An aspartate in an Asp-Thr-Gly motif, the hallmark of aspartic peptidases, was the most distinctive residue of this site. The target was a bacterial peptidase A2 domain-containing protein, possibly just one domain of it, and the binder was a 115-residue nanobody. Every structure here was computed, and every verdict on binding came from those models, not from measurement.

Target sequence: MGLFRVEIQVLPAVGDTVKTMSVLVDTGASYLALPGSLLTSLGYRPIDRQRVVFATGEAAVWDVAEVRVRLQGRERTVLAFLTPDGAPQLLGAQTLETFGLGVDPLGKRLIPVDAYLAYCS

Starting nanobody: EVQLVESGGGLVQTGDSLRLSCAASGSFLGLATTAWFRQAPGKQRELVARVNFAGSIKYADFAKVRFTISRDTAKQTVYLQMSSLRPEDTAVYYCAVGLLFSAYWGQGTQVTVSS

Co-folded model of the target and the binder:
């Protein structure tokens, strides 16, 4: 399983401006992780705070919001961490599941879950 | 796939210096927490030094004075400069890269310090 980037569109909670983002696919992450400054500028507000422990042992407390996202022509509301500046921008496992997507281990791309199984059979 | 390859280990004398290198595939080091860990025979793996995604550095107490972590994102390489080596520094040294919730490890490079 390799690391790769995909484009998503982040829809505003307020106004009409859509932001295109390049995010790393990271199935170790549960949620989408995006800059808090960006999400706040799009009108999103936190609905929760969570203590997160990173793979290298470091920890932080991050805000969480419900964010509208377009990916591969579909729109869904997903949870997103509001990250500090400089943090990686990530597309997590729950986000992929919400869109019915998996990771193609051979081609560094997202695929529908059923199409992956058909490809192998 | 992230691949990490350590190099620069070897057999040295007490008081010597070594520079360990860790080459990473892909262009991720600027966005990642990067770290060196070590494991001596019969002991648990322990942190040596870490640079987080914001550039903040942490050293283990034994490493604070004698070791320096650095990275070169243009070359996708992480370094550990080790000075004033002691027999207690004998261990396999591992490079690690963390993208928040996922970690990737190298296979390790042996450092042996004789008295």
């Amino acid at each position: 399983m390799g690391l790769f980037r995909v484009e998503i569109q982040v829809l505003p909670a307020v106004g009409d401006t859509v932001k295109t983002m390049s995010v790393l696919v990271d199935t170790g992450a549960s949620y989408l992780a995006l800059p808090g400054s960006l999400l706040t500028s799009l009108g999103y507000r936190p609905i929760d705070r969570q203590r997160v422990v990173f793979a290298t042992g470091e920890a932080a407390v991050w805000d969480v919001a419900e964010v509208r996202v377009r990916l591969q022509g579909r729109e869904r509301t997903v949870l997103a961490f509001l990250t500090p500046d400089g943090a990686p921008q990530l597309l997590g496992a729950q986000t992929l599941e919400t869109f019915g997507l998996g990771v193609d281990p051979l081609g560094k791309r997202l695929i529908p879950v059923d199409a992956y199984l058909a490809y192998c059979s | 796939e992230v691949q990490l390859v350590e190099s620069g280990g070897g057999l040295v004398q007490t008081g010597d210096s070594l520079r360990l290198s860790c080459a990473a595939s892909g262009s991720f080091l600027g966005l990642a927490t990067t770290a060196w860990f070590r494991q001596a025979p019969g002991k648990q793996r322990e942190l040596v030094a870490r640079v987080n995604f914001a550039g903040s550095i942490k050293y283990a107490d034994f490493a604070k004075v004698r070791f320096t972590i650095s990275r070169d994102t243009a070359k996708q390489t992480v370094y550990l400069q080790m000075s004033s080596l002691r027999p207690e520094d004998t261990a396999v040294y591992y490079c690690a890269v963390g993208l928040l919730f996922s970690a990737y490890w190298g296979q390790g490079t042996q450092v042996t310090v004789s008295s």

Both chains are numbered sequentially, with no antibody scheme. Each mutant was built on the incumbent, the best design at that point, and compared with it.

## Mutant 1: CDR2

With leucine in place of Phe53, interaction with the target was predicted to be disfavoured. The phenylalanine had rested against a target loop at Pro84, Gly86, Ala87 and Pro88, whereas the mutant yielded no reliable pose. A flat ring may cover this shallow stretch of prolines and backbone better than a branched chain can. Phe53 stayed.

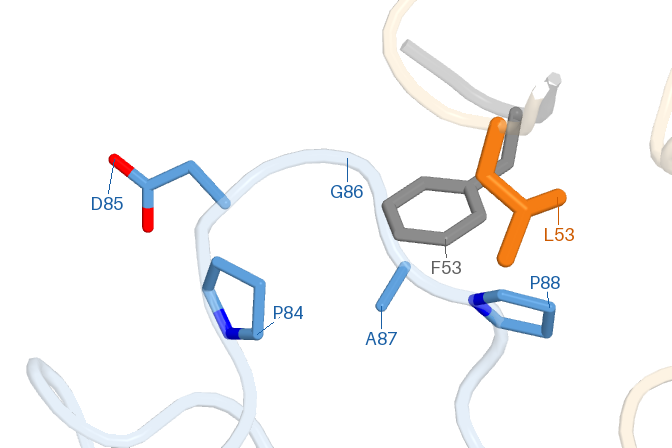
Leucine in place of Phe53, laid onto the earlier design's pose beside target Pro84 to Pro88, with the old side chain gray, the new one orange and target residues blue. Here and below, any dashes link polar atoms that lie close in one sampled model; the text goes by what most predictions agree on, which may be fewer bonds.

## Mutant 2: CDR2

The mutant with tryptophan in place of Phe53 roughly kept its predicted affinity. The larger ring still met target Gly86, Ala87 and Pro88, but traded Pro84 for Phe54 and Trp62. Either aromatic seemed acceptable, and the incumbent stood.

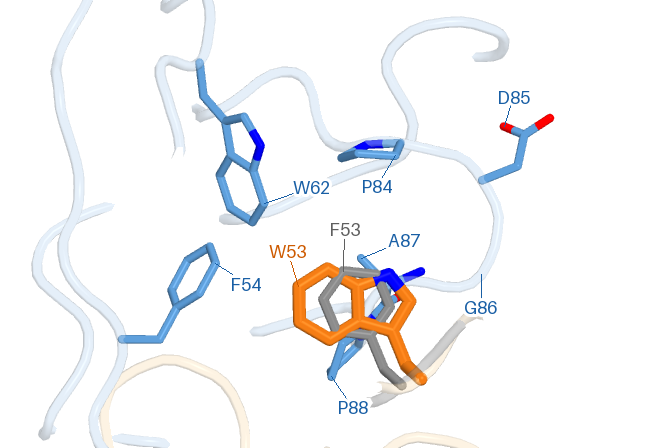
Tryptophan in place of Phe53, with target Phe54, Trp62 and Pro84 to Pro88.

## Mutant 3: CDR1

For proline in place of Leu29, modelled binding improved on the incumbent's. The leucine had made no consistent contact, while proline settled against target Leu3 and Leu24. In CDR3, Leu99 reached target Asp26, and Phe101 gained a backbone hydrogen bond to Asp26 and contact with target Leu90. Proline restricts the backbone, so it may have steadied CDR1 as well as covering a hydrophobic patch. It was carried forward.

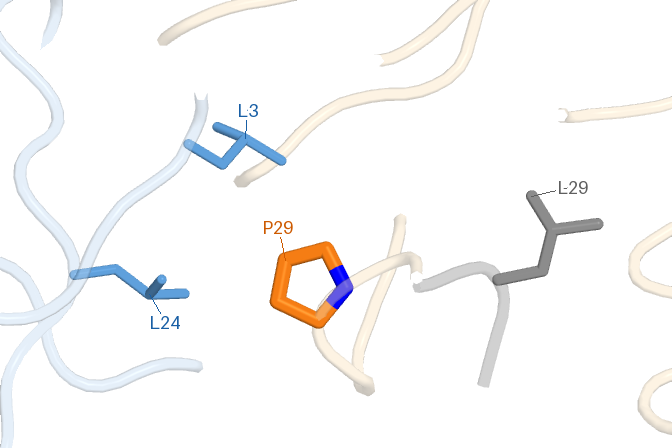
Proline in place of Leu29 near target Leu3 and Leu24, with the old binder laid onto the new pose.

## Mutant 4: CDR1

Phenylalanine in place of Thr33 favoured the predicted interaction. Threonine had touched only target Thr56, and the ring extended to Ala55 too. Binder Phe101 picked up target Val53, although binder Asn52 lost its hydrogen bond to target Glu58. Broader coverage of the loop apparently outweighed that loss, and Phe33 was kept.

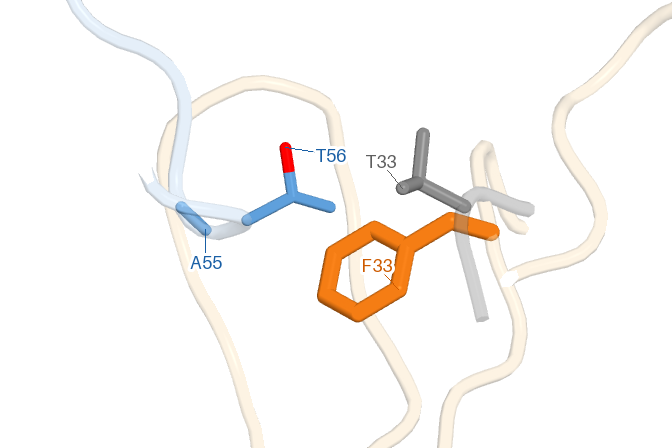
Phenylalanine in place of Thr33, with target Ala55 and Thr56.

## Mutant 5: CDR2 and CDR3

With tryptophan in place of Phe53 and phenylalanine in place of Leu100, the binder gained predicted affinity. By now Phe53 had been touching only target Gly86 and Ala87; tryptophan added Pro84, Pro88 and a hydrogen bond to the Asp85 backbone. Phe100 preserved leucine's contacts with target Phe54, Trp62, Pro88 and Leu90, and its backbone hydrogen bond with Ala55, while adding Ala87.

Nearby, binder Leu99 exchanged target Leu3 for Pro88, and Phe101 gave up Leu90 and its bond to Asp26 while gaining Trp62 and Phe81. Tighter aromatic packing was a plausible cause, but neither mutation was tested alone on this background. Both were retained.

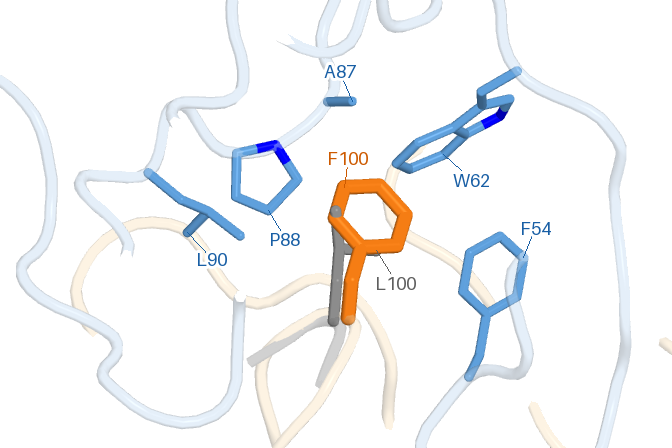
Phenylalanine in place of Leu100, with target Phe54, Trp62, Ala87, Pro88 and Leu90.

## Mutant 6: CDR1

For methionine in place of Phe33, computed binding deteriorated sharply. The ring had covered target Ala55 and Thr56, and without it no dependable pose emerged. A flexible hydrophobic chain seemed a poor substitute for a rigid face, so Phe33 remained.

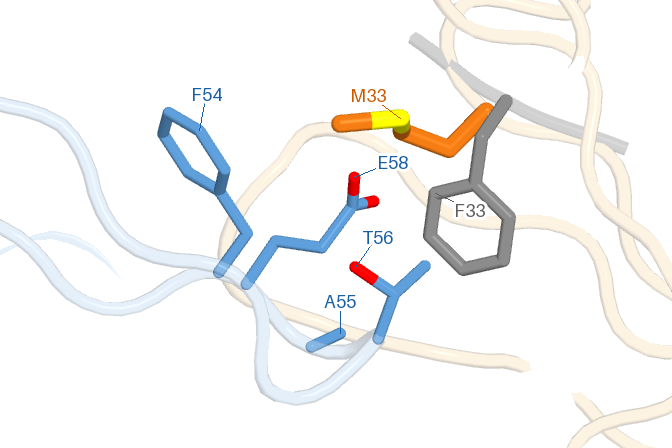
Methionine in place of Phe33, with target Phe54, Ala55, Thr56 and Glu58.

## Mutant 7: CDR3

Under tyrosine in place of Ala103, the modelled interaction was strongly disfavoured. Alanine had only grazed target Ala55, whereas tyrosine leaned on it and hydrogen-bonded to the backbone of Ala55 and Thr56. However, binder Trp53 lost its bond to target Asp85, and Phe101 left target Trp62 and Phe81. The added bulk may have shifted more valuable contacts. Ala103 stayed.

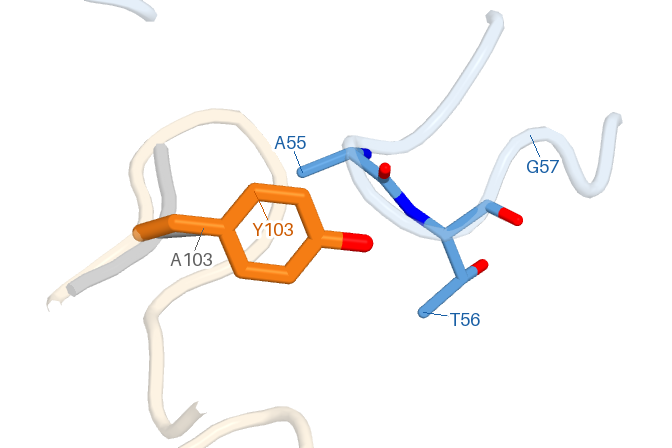
Tyrosine in place of Ala103, with target Ala55, Thr56 and Gly57.

## Mutant 8: CDR1

The binder with leucine in place of Phe33 lost much predicted affinity. Leucine reached target Thr56 but missed Ala55. Binder Trp53 lost its bond to target Asp85 and Phe101 lost target Trp62, which a new hydrogen bond from binder Tyr104 to the target's Met1 backbone apparently could not offset. The mutant was dropped.

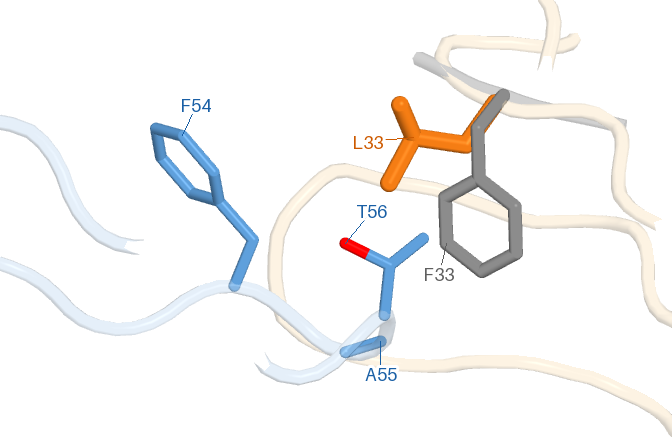
Leucine in place of Phe33, with target Phe54, Ala55 and Thr56.

## Mutant 9: CDR3

With arginine in place of Phe100 and isoleucine in place of Tyr104, predicted binding fell far below the incumbent's. Phe100 had occupied the hydrophobic surface around target Phe54 and Trp62, and Tyr104 had lain against target Met1 and Leu3. The mutant could not be placed with confidence. Burying a charge would be costly, but losing the tyrosine might also have mattered. Neither mutation was kept.

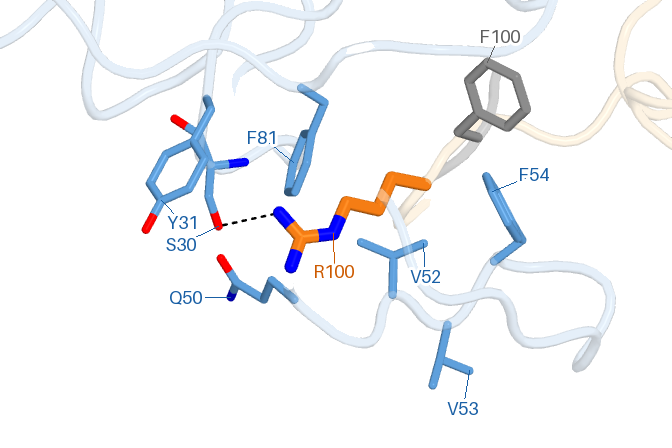
Arginine in place of Phe100, with target Ser30, Tyr31, Gln50, Val52, Val53, Phe54 and Phe81.

## Mutant 10: CDR1 and CDR2

Phenylalanine in place of Leu31, together with leucine in place of Trp53, disfavoured the computed interaction. Either residue at 31 merely brushed target Pro88. Leu53 kept target Gly86 and Ala87 but lost Pro84, Pro88 and the Asp85 bond, while binder Phe100 slipped off target Leu90. This echoed the earlier leucine at 53, though the pairing left the cause uncertain. The incumbent stood.

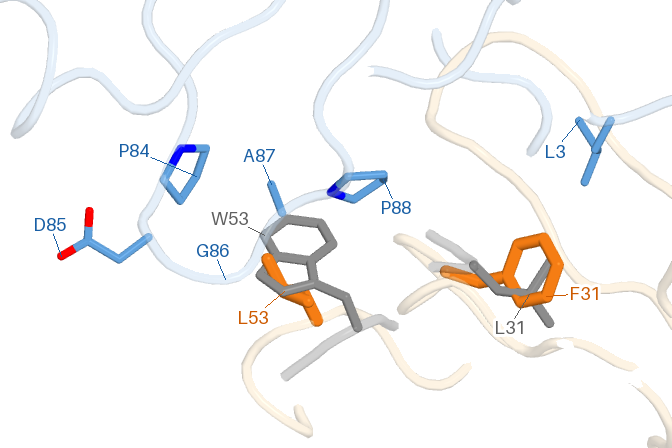
Leucine in place of Trp53 and phenylalanine in place of Leu31, with target Leu3 and Pro84 to Pro88.

## Mutant 11: CDR3

With phenylalanine in place of Leu99 and leucine in place of Phe100, the binder suffered a large loss of predicted affinity. Phe99 kept target Leu24 and found Leu3, but abandoned Asp26, Pro88 and Leu90. Leu100 lost target Ala87. Binder Phe101 exchanged target Trp62 for Leu90, and Trp53 lost its bond to target Asp85. The order of side-chain shapes along CDR3 seemed to matter, and the swap was discarded.

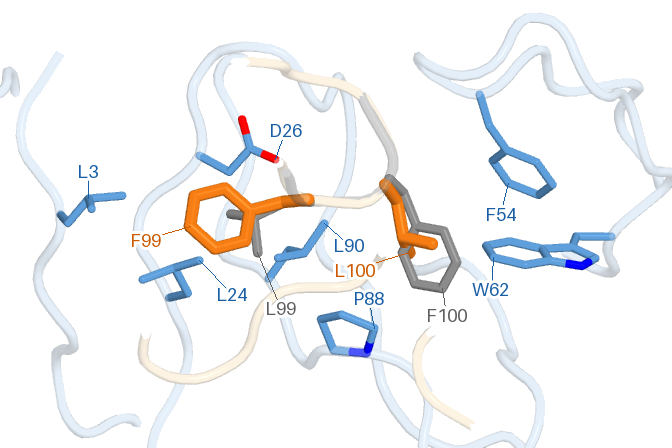
Leucine in place of Phe100 and phenylalanine in place of Leu99, with target Leu3, Leu24, Asp26, Phe54, Trp62, Pro88 and Leu90.

## Mutant 12: CDR1 and CDR3

For methionine in place of Ala32 and tryptophan in place of Phe100, modelled binding deteriorated steeply. Both kept their predecessors' partners: target Pro88 for position 32, and the Phe54 and Trp62 surface for position 100. Elsewhere, binder Arg50 stopped packing against target Glu58, Leu99 moved from target Pro88 to Leu3, and Phe101 lost target Trp62. Either enlargement could have crowded the interface, and neither was retained.

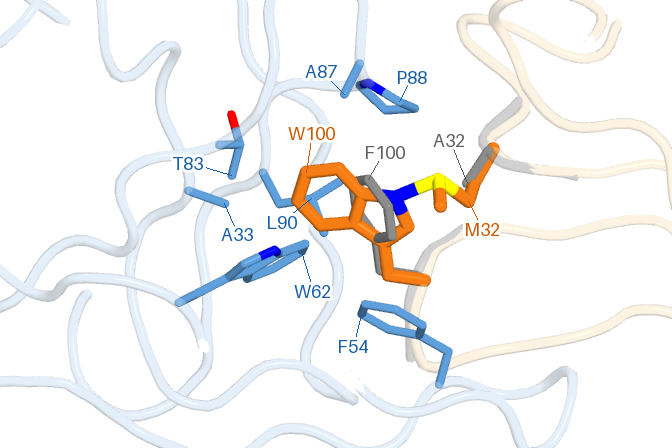
Tryptophan in place of Phe100 and methionine in place of Ala32, with target Ala33, Phe54, Trp62, Thr83, Ala87, Pro88 and Leu90.

## Mutant 13: CDR1 and CDR3

With glutamine in place of Gly30 and tryptophan in place of Tyr104, interaction was predicted to be favoured. Glycine had only skimmed target Arg5, Leu24 and Pro88; glutamine lay against Pro88 and hydrogen-bonded to the Gly86 backbone. Trp104 covered target Met1 and Leu3, as tyrosine had. Binder Trp53 lost target Pro88, and Phe100 lost target Leu90. The new bond or the broader ring could each have helped, and both mutations went forward.

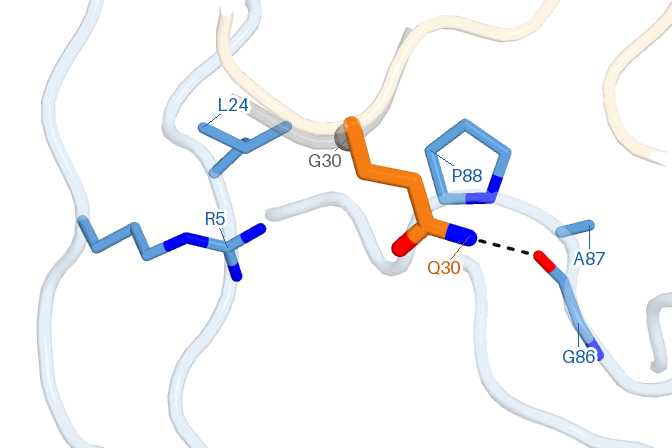
Glutamine in place of Gly30, with target Arg5, Leu24, Gly86, Ala87 and Pro88.

## Mutant 14: CDR1

On this new incumbent, leucine in place of Phe33 cost a great deal of predicted affinity. Contact with target Ala55 again vanished while Thr56 remained, this time without other contact changes. That strengthened the inference that the ring itself mattered, and Phe33 stayed.

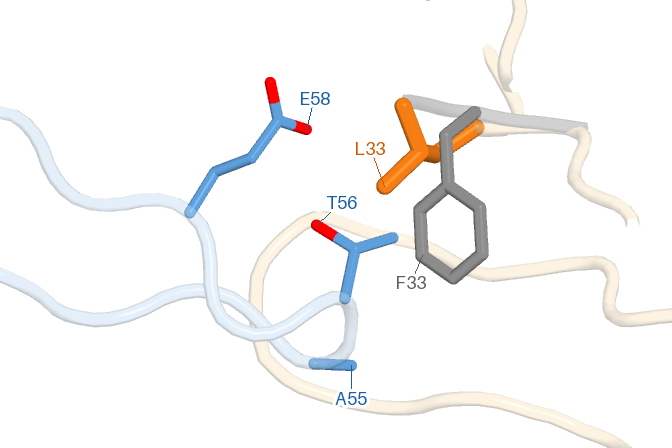
Leucine in place of Phe33, with target Ala55, Thr56 and Glu58.

## Mutant 15: CDR1

For valine in place of Leu31, computed binding persisted nearly unchanged. Both side chains made only glancing contact with target Pro88, so little seemed at stake in shortening this one. Leu31 was retained.

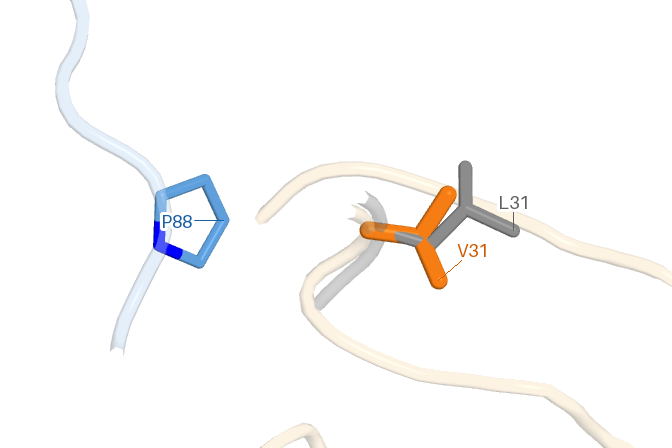
Valine in place of Leu31, with target Pro88.

## Mutant 16: CDR3

Threonine in place of Ser102 left the predicted interaction essentially unaffected. Both residues hydrogen-bonded to target Asp26, the motif's aspartate. A small hydroxyl side chain suits a carboxylate, and the extra methyl apparently added little. Ser102 stayed.

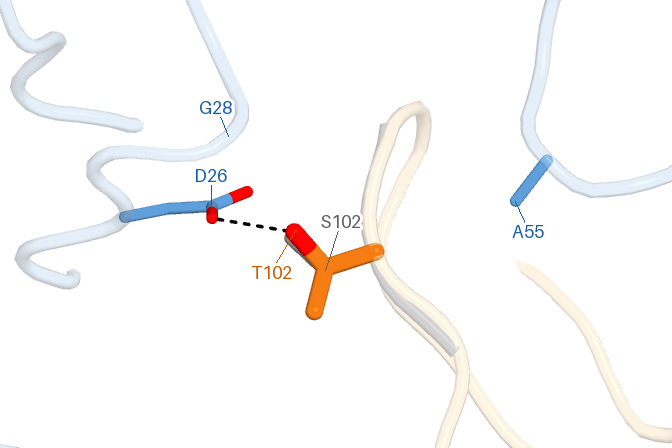
Threonine in place of Ser102, with target Asp26, Gly28 and Ala55.

## Mutant 17: CDR1

The mutant with tyrosine in place of Ala32 lost predicted affinity heavily. Tyrosine touched target Pro88, as alanine had, but binder Gln30 lost that contact while Phe100 regained target Leu90. These modest shifts did not explain so large a drop, though crowding would also fit the earlier methionine result. Ala32 was kept.

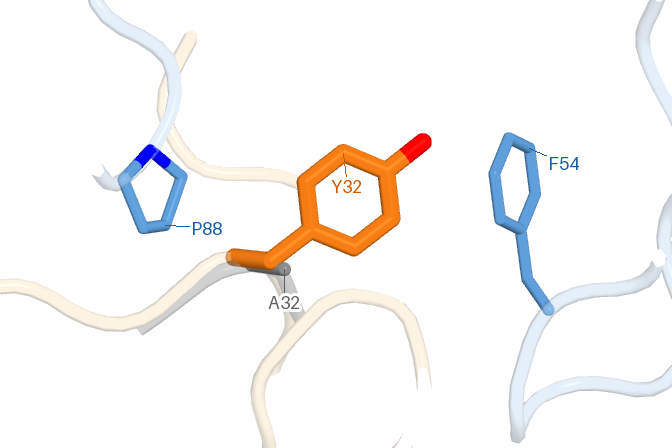
Tyrosine in place of Ala32, with target Phe54 and Pro88.

## Mutant 18: CDR2

For glutamine in place of Arg50, modelled binding deteriorated. Arginine had lain against target Glu58 and formed a salt bridge with it. Glutamine offered only a hydrogen bond, and binder Lys58 also lost contact with that glutamate. The positive charge probably mattered, and Arg50 remained.

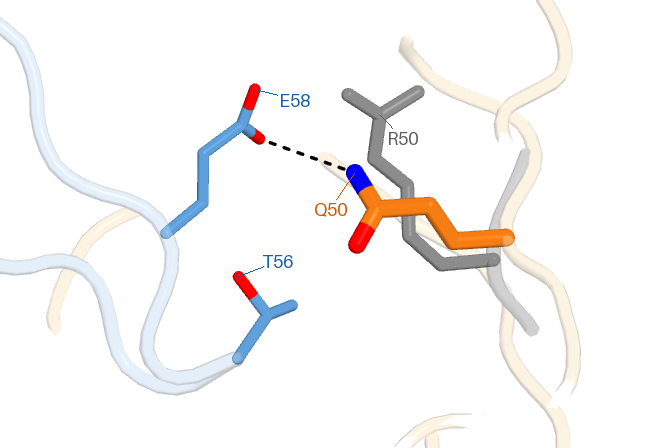
Glutamine in place of Arg50, with target Thr56 and Glu58.

## The final design

Mutant 13 was the best overall, with a confidently modelled interface and far better predicted binding than the start. It carried Pro29, Gln30, Phe33, Trp53, Phe100 and Trp104.

Final nanobody: EVQLVESGGGLVQTGDSLRLSCAASGSFPQLAFTAWFRQAPGKQRELVARVNWAGSIKYADFAKVRFTISRDTAKQTVYLQMSSLRPEDTAVYYCAVGLFFSAWWGQGTQVTVSS

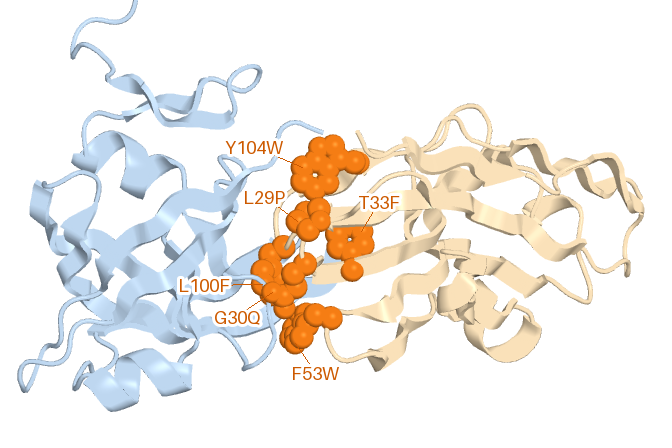
The whole final complex, with the target pale blue, the binder pale orange and side chains that differ from the start as orange spheres.

## What the target wanted

The predictions favoured a hydrophobic CDR3 core. Binder Leu99 spanned target Leu3, Leu24, Asp26, Pro88 and Leu90, while Phe100 and Phe101 met target Phe54 and Trp62, with a backbone hydrogen bond from position 100 to target Ala55. The case for these residues rested on contacts and paired mutations, since none was varied alone.

Around that core, the models preferred phenylalanine at binder position 33 over target Ala55 and Thr56, an aromatic at 53 against the target's Pro84 to Pro88 loop, and proline at 29 beside target Leu3 and Leu24. Arginine suited position 50, opposite target Glu58, and serine or threonine served at 102, opposite target Asp26. Gln30 and Trp104 were supported only as a pair, and position 31 tolerated valine.

The predictions argued against leucine or methionine at 33, leucine at 53, removing the charge at 50, and bulky replacements for Ala32 or Ala103. Every paired change that replaced Phe100 also fared badly. Added contacts were no guarantee of better predicted binding, especially where the existing aromatic packing loosened.